The target is a bacterial exonuclease domain-containing protein.

Target sequence: MFLIYDTETTGLPNDYKAAWSDSENWPRMVQISWQLHNELGELVEVKNYIVKPEDYEIPYAVAKIHGITTQRAQKQGVSLDFVLQDFNRVLEQSQFVVGHNISFDNNIIGAEFYRKQIATTLAKLNTLDTQHESTTFCALPGGFS

Starting binder sequence: MSEFAREAVRRARENPDQQIQTLRSGGREFRVHVFWDPERNRVAVVYTDVETGEAYVAERRLR

The two are predicted to dock like this:
């Protein structure tokens, strides 16, 4: 199977090349959504979690973009520990992860795994960046078949 | 184009509801499908223009 996922956060990192173990560099994950697909491309599982904030606030400017205020996340959010364990459950069924600029999302959730000292296989999985793969036909004349 | 890529394009057309995401690029909008051949460890990413129905495929090997 393969896993497609995307995150919403409290902002942007200071350094996009920092290790995810640099906890102060990486913003907090406020939402995660994923889709698990089989090799035939069929949908097997869909999840969407708002994450309950741990001693931080979601900046207003960011909440305006993704619609998740601190108050909404406190009320509707699921514990980070549960979300990370459930994500590991689908990672263990996955041969690769897919997403738009997926290395960013890997670092966002990777930092959360590090903060919680929860082991994960995420760093060992192959990635497929759908933004990167599209650049060829968006940049070249003719791409019709 | 490989046989796998041709199959991926056909399957994307037959199964628009199996898209993994929508991508906007250059004022165009695309449905995105991903197909995997585990025996050869290859993936095909199919981008289907939502207005024209034209499909573009990128194929690569995983590791």
């Amino acid at each position: 199977m393969f896993l497609i996922y995307d995150t919403e956060t409290t902002g942007l990192p200071n350094d996009y090349k920092a290790a995810w173990s640099d906890s102060e560099n990486w913003p907090r994950m406020v939402q995660i959504s994923w889709q698990l697909h089989n090799e035939l491309g069929e949908l097997v599982e869909v999840k969407n979690y708002i994450v309950k904030p741990e001693d931080y606030e979601i900046p207003y400017a960011v909440a305006k973009i993704h619609g998740i205020t601190t108050q909404r996340a406190q009320k509707q959010g699921v514990s980070l520990d549960f979300v990370l364990q459930d994500f590991n459950r689908v990672l263990e069924q996955s041969q690769f992860v897919v997403g738009h600029n997926i290395s960013f999302d890997n670092n966002i959730i990777g930092a959360e795994f590090y903060r919680k000292q929860i082991a994960t296989t995420l760093a060992k999985l192959n990635t497929l960046d759908t933004q990167h793969e599209s650049t060829t036909f968006c940049a070249l004349p003719g791409g019709f078949s | 184009m490989s046989e796998f890529a041709r199959e991926a394009v056909r399957r994307a057309r037959e199964n628009p509801d199996q898209q993994i995401q929508t991508l906007r690029s250059g004022g165009r909008e695309f449905r995105v499908h991903v197909f995997w051949d585990p025996e050869r460890n290859r993936v095909a990413v199919v981008y289907t223009d939502v207005e024209t129905g034209e499909a573009y495929v990128a194929e690569r090997r995983l590791r």

All structures and effects described here are computational predictions, and none has been confirmed by experiment.

Design 1, Gln18Thr/Ile20Val, leaves predicted affinity about the same. In the binder's loop, Thr18 rests against target Glu42 as glutamine did, and on strand 1, Val20 keeps isoleucine's contacts with target Ile4 and His37. The shorter side chains seem to do equivalent work. The starting binder remains the parent sequence, which is replaced only when a design improves on it.

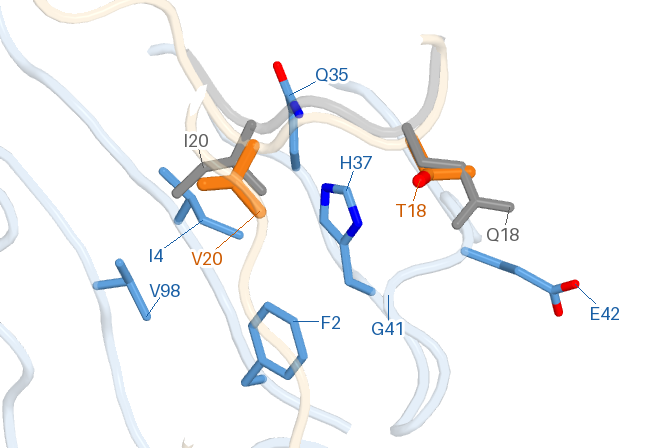
Gln18Thr/Ile20Val near target Ile4, His37 and Glu42, with old side chains gray, new ones orange and target residues blue. Each close-up shows one of several predicted models, with close polar atoms joined by dashes; some don't hold up in repeat predictions, and the text doesn't count them.

Design 2, Ile20Glu/Arg63Leu, is predicted to stabilize the complex. Glu20 trades packing against target Ile4 and His37 for a backbone hydrogen bond to Gln35. At the binder's C-terminus, Leu63 forms a backbone hydrogen bond to target Asn126, which arginine only grazed. The gain may owe more to backbone placement than to either side chain, and both mutations are carried forward.

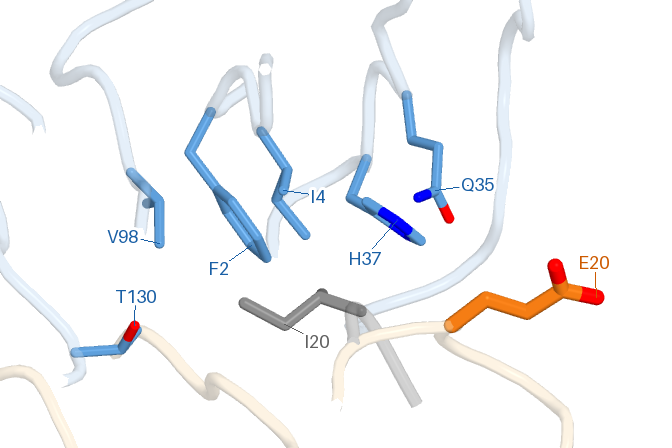
Ile20Glu beside target Ile4, Gln35 and His37.

For design 3, Gln18Asn/Glu20Val/Val45Met, predicted affinity is higher. Asn18 adds a hydrogen bond to the backbone of target Leu43, Val20 restores nonpolar contact with target Ile4 and His37, and Met45 on strand 3 covers target Leu128 and Glu133 as valine did. Binder Gln21 also regains a hydrogen bond to target Thr130. The three mutations cannot be credited separately, and all enter the parent sequence.

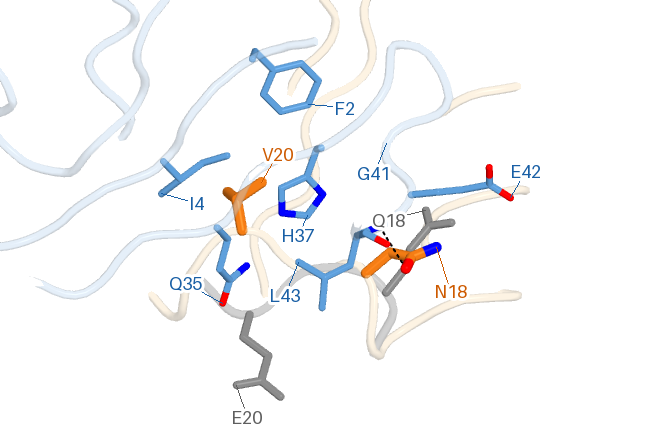
Gln18Asn/Glu20Val with target Ile4, His37, Glu42 and Leu43.

Design 4, Val20Met/Arg28Ile, has a strongly negative predicted effect. Met20 reaches further, adding target Phe2 and Val98, while Ile28 on strand 2 merely brushes target Cys138. However, binder Val34 loses target Phe96 and Leu128, and binder Asn18 loses its hydrogen bond. The longer methionine may gain its contacts by displacing its neighbors.

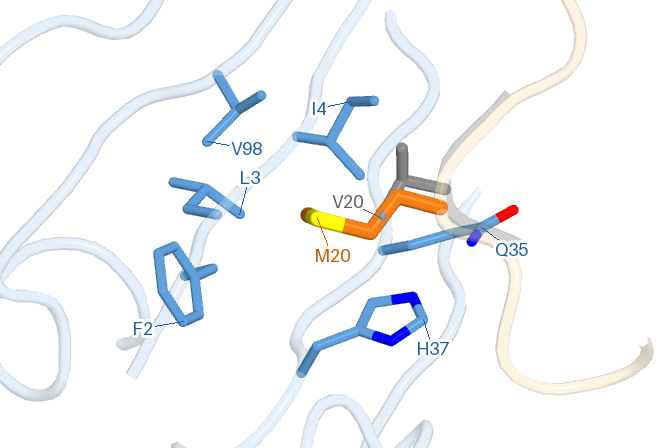
Val20Met among target Phe2, Ile4, His37 and Val98.

Design 5, Trp36Gln, is predicted to destabilize the complex greatly. On strand 2, the tryptophan lies against target Glu39, Gln95 and Phe96. Glutamine keeps the backbone pairing with Glu39, still touches Phe96 and even hydrogen bonds to Gln95. An added polar bond apparently cannot replace the surface buried by the broad indole ring.

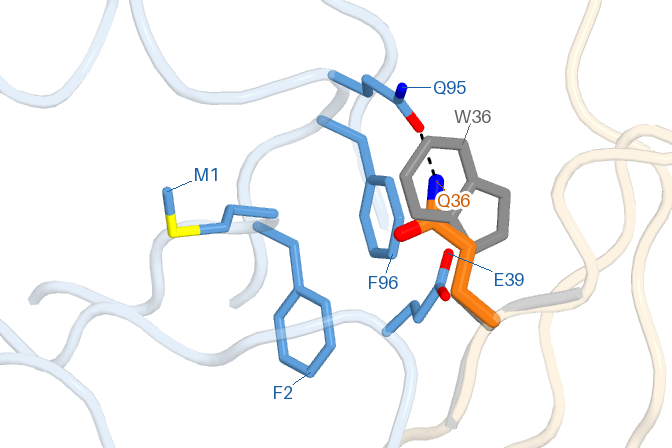
Trp36Gln next to target Glu39, Gln95 and Phe96.

In design 6, Leu62Pro, the predicted effect is positive. Both residues sit against target Phe96 from the binder's C-terminal loop. Elsewhere, binder Val43 picks up target Phe2 and binder Ala58 picks up target Glu133, although hydrogen bonds to target Leu43 and Gln35 disappear. Proline restricts the backbone and may hold the tail in a useful shape. It joins the parent sequence.

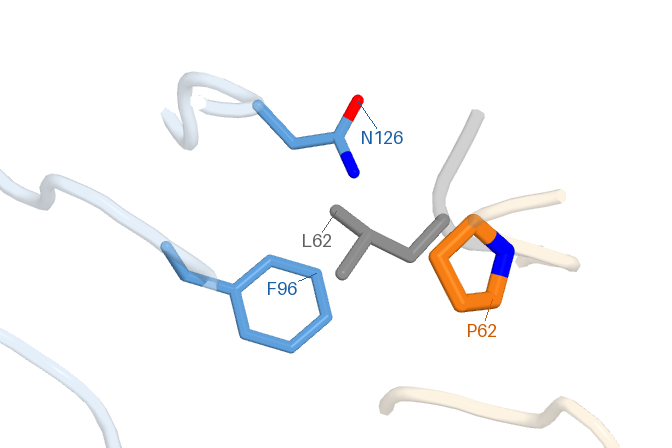
Leu62Pro with target Phe96 and Asn126.

Design 7, Gln21Tyr/Glu54Phe, has lower predicted affinity. On strand 1, Tyr21 still touches target Thr130 but lacks glutamine's hydrogen bond, and binder Tyr47 loses its own bond to that threonine's backbone. Phe54 on strand 4 finds no lasting partner. A ring at position 21 may crowd the area around Thr130.

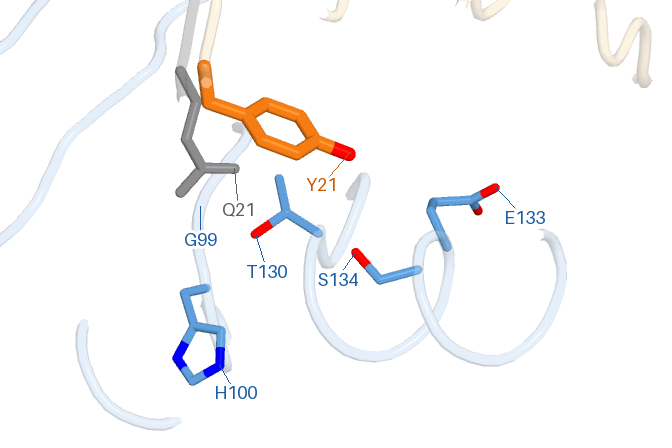
Gln21Tyr near target Gly99, His100 and Thr130.

Design 8, Asn18Arg/Arg60Met, is predicted to destabilize the complex. Arg18 adds a salt bridge to target Glu42. On strand 4, Met60 only leans on target Glu133, giving up arginine's salt bridge to it and a hydrogen bond to the backbone of target Thr127. This design alone cannot show which mutation is costly.

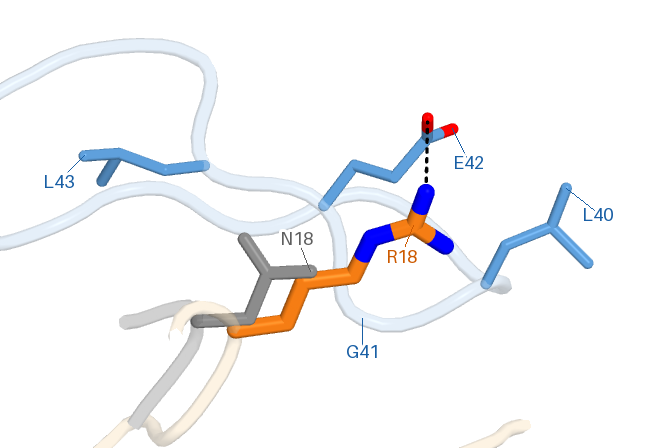
Asn18Arg beside target Gly41 and Glu42.

Predicted affinity is far lower for design 9, Trp36Asn/Arg60Leu/Pro62His. The binder cannot be placed reliably, so its new contacts are unknown. The mutations remove the indole and proline that meet target Phe96, along with the arginine's polar links. Given design 5, losing Trp36 is a likely contributor.

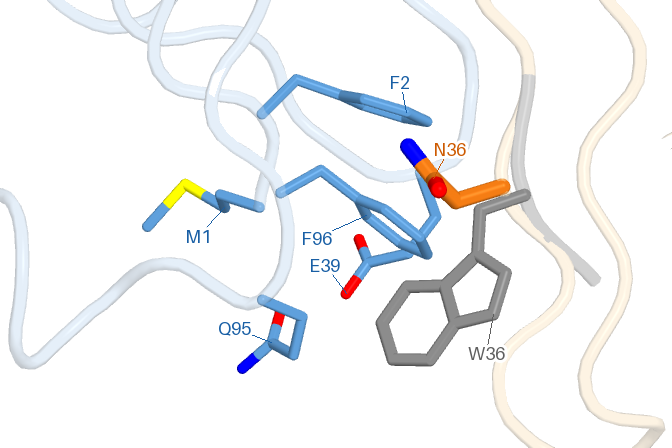
Trp36Asn laid onto the parent's pose, near target Phe2, Glu39 and Phe96.

Design 10 carries Asn18Arg alone, and the predicted effect is strongly negative. Arginine keeps the contacts with target Gly41 and Glu42 and adds a salt bridge to the latter, so the contacts do not explain the loss. The milder decline in design 8 suggests that Arg18 was the main liability there and that Met60 partly offset it.

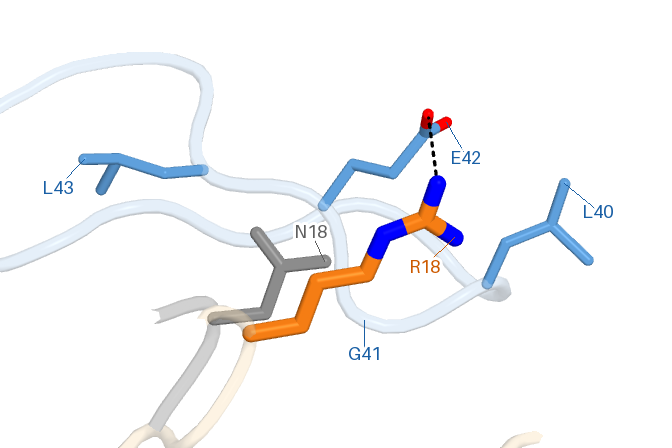
Asn18Arg against the target loop from Leu40 to Leu43.

Design 11, Val20His, is predicted to destabilize the complex severely. Histidine abandons valine's packing with target Ile4 and His37 and only skims Gln35. The backbone pairing between binder Trp36 and target Glu39 also goes. A rigid, polar ring seems to fit poorly here, shifting the neighboring strand as well.

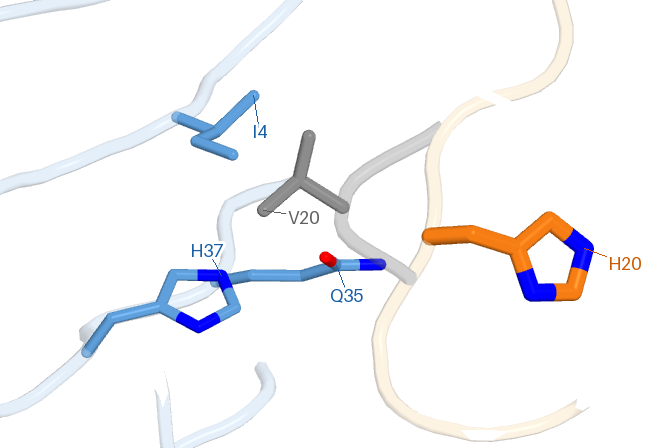
Val20His with target Ile4, Gln35 and His37.

With Val20His/Val32Ala/Tyr47Arg, design 12 has much lower predicted affinity. No dependable binding mode emerges. In the parent sequence, Tyr47 on strand 3 hydrogen bonds to the backbone of target Thr130 and lies along the helix bearing Glu133, Ser134 and Phe137, while binder Val32 makes little contact. His20 is already damaging alone, so the cost of the other mutations is uncertain.

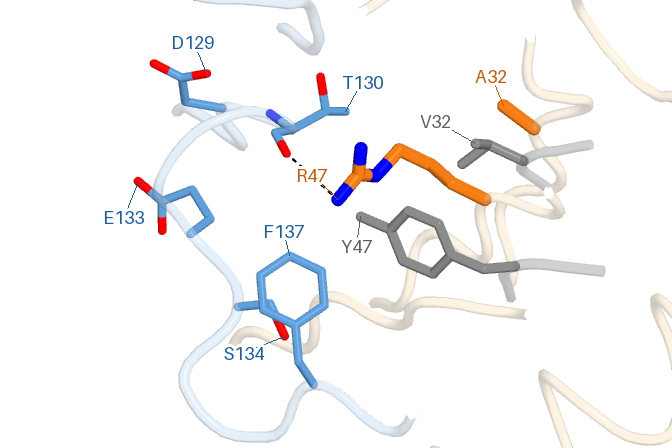
Val32Ala/Tyr47Arg near target Thr130, Glu133 and Phe137.

The predicted effect of design 13, Leu23His/Val43Met, is large and negative, and the binder's placement is uncertain. In the parent sequence, Leu23 on strand 1 hardly reaches the target, whereas Val43 on strand 3 nestles among target Phe2, Phe96 and Leu128. Methionine may overfill that hydrophobic site, although His23 could also be responsible.

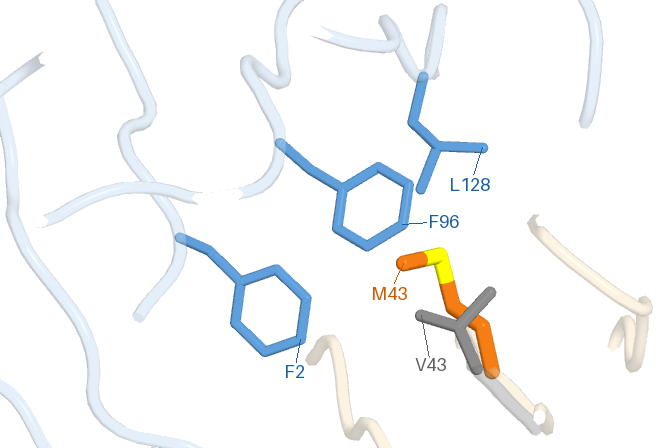
Val43Met among target Phe2, Phe96 and Leu128.

Design 14, Val20Asp/Met45Asn/Val57Phe, lowers predicted affinity sharply. Without a trustworthy pose, only the old contacts offer clues. Short polar side chains replace nonpolar ones that covered target Ile4 and Leu128, and they would probably be costly to bury. Phe57 also adds bulk on strand 4, where valine touched the target.

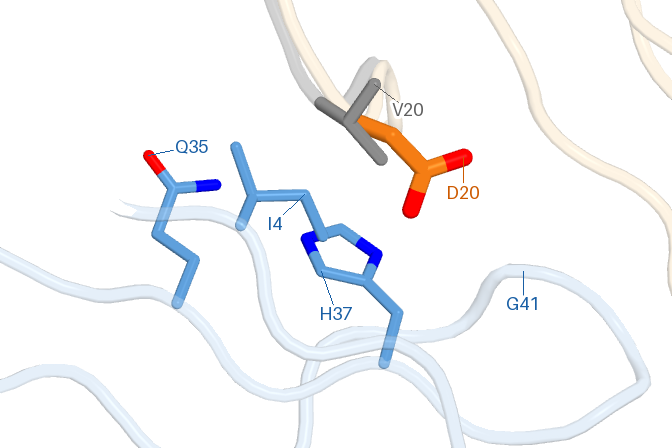
Val20Asp laid onto the parent's pose, beside target Ile4, Gln35 and His37.

Design 15, Gln21Met/Leu63Arg, is predicted to stabilize the complex. Met21 gives up the hydrogen bond to target Thr130 but lies against both Thr130 and Gly99, perhaps because a flexible chain settles where the tyrosine ring could not. Arg63 recovers the backbone hydrogen bond to target Asn126, which Leu63 no longer made. Either could supply the gain, and both pass into the parent sequence.

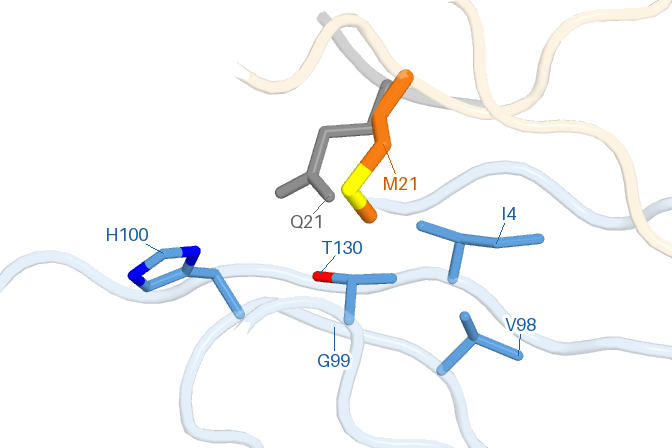
Gln21Met next to target Gly99, His100 and Thr130.

For design 16, Leu23Met/Pro62Leu, predicted affinity is far lower. Met23 now rests on target Thr130, and Leu62 extends beyond target Phe96 to Asn126 and Leu128. Yet binder Trp36 loses its backbone pairing with target Glu39, and binder Val43 loses target Phe2. Together with design 6, this suggests that proline helps seat the binder, though Met23 may share the blame.

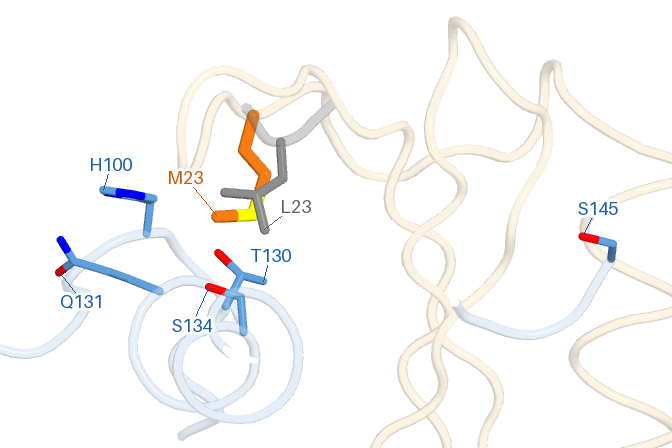
Leu23Met near target His100, Thr130 and Ser134.

Design 17, Asn18Trp/Arg60Leu, has a negative predicted effect. Trp18 keeps the contacts with target Gly41 and Glu42 and adds a backbone hydrogen bond to His37. Leu60 touches target Glu133 but forfeits arginine's hydrogen bond to Thr127 and its contact with Leu128. Those losses may matter, as may bulk at position 18.

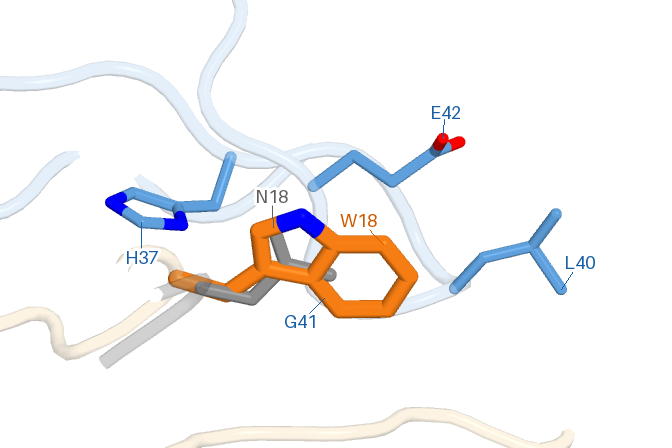
Asn18Trp with target His37, Gly41 and Glu42.

Design 18, Met21His/Trp36His/Val43Phe, is predicted to destabilize the complex greatly. His21 and His36 hydrogen bond to target Thr130 and Glu39, respectively, but the first loses target Gly99 and the second loses Phe2, Gln95 and Phe96. Phe43 keeps only target Phe96 of valine's partners. Again, new polar bonds appear to be poor compensation for lost hydrophobic packing.

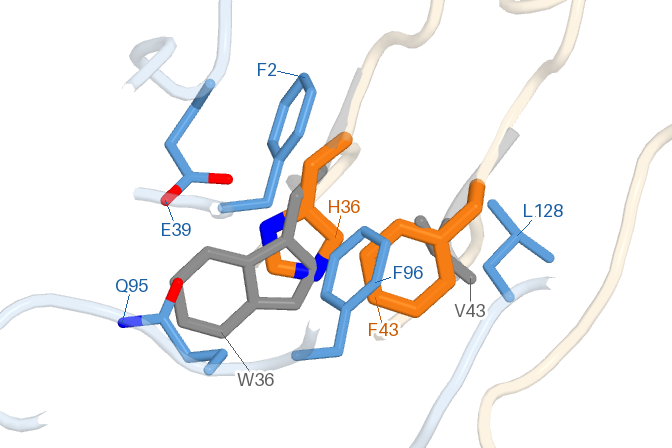
Trp36His/Val43Phe among target Phe2, Glu39, Phe96 and Leu128.

Design 15 is the best overall, with far higher predicted affinity than the starting binder. Its net mutations are Gln18Asn/Ile20Val/Gln21Met/Val45Met/Leu62Pro, since position 63 has returned to arginine.

Final binder sequence: MSEFAREAVRRARENPDNQVMTLRSGGREFRVHVFWDPERNRVAMVYTDVETGEAYVAERRPR

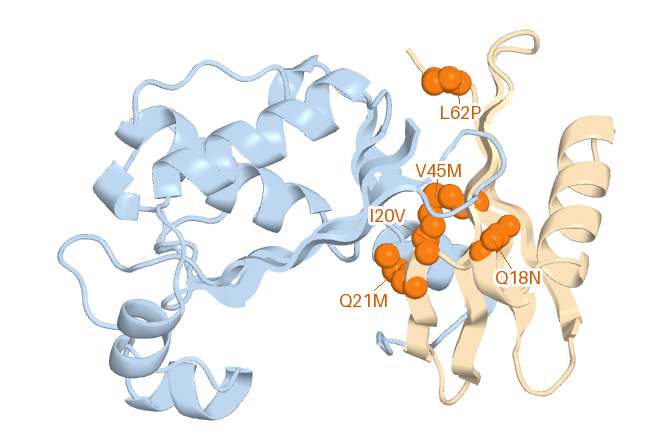
The final complex, with the target pale blue, the binder pale orange and side chains that differ from the start as orange spheres.

The predictions favor a binder sheet that closely covers target Phe2, Phe96 and Leu128, using a large aromatic residue at 36, a compact valine at 43 and proline at 62. Single mutations support Trp36 and Pro62, while the case for Val43 rests on combinations. Against target Ile4 and His37, valine or isoleucine suits position 20. Histidine there is strongly disfavored, and designs with methionine or aspartate fare badly, although glutamate appears in one improved design.

Along the target helix from Thr130 to Phe137, the favored binder offers flexible methionines at 21 and 45 and aromatic rings at 30, 47 and 56, while its Arg60 and Arg63 hydrogen bond to the adjoining target strand. None of these is tested alone. Position 18 does best with a modest, neutral polar side chain. The predictions argue against arginine at 18, against replacing the Trp36 ring with a hydrogen-bonding group and, more tentatively, against rings at 21 or extra bulk at 43, even when a mutation adds contacts of its own.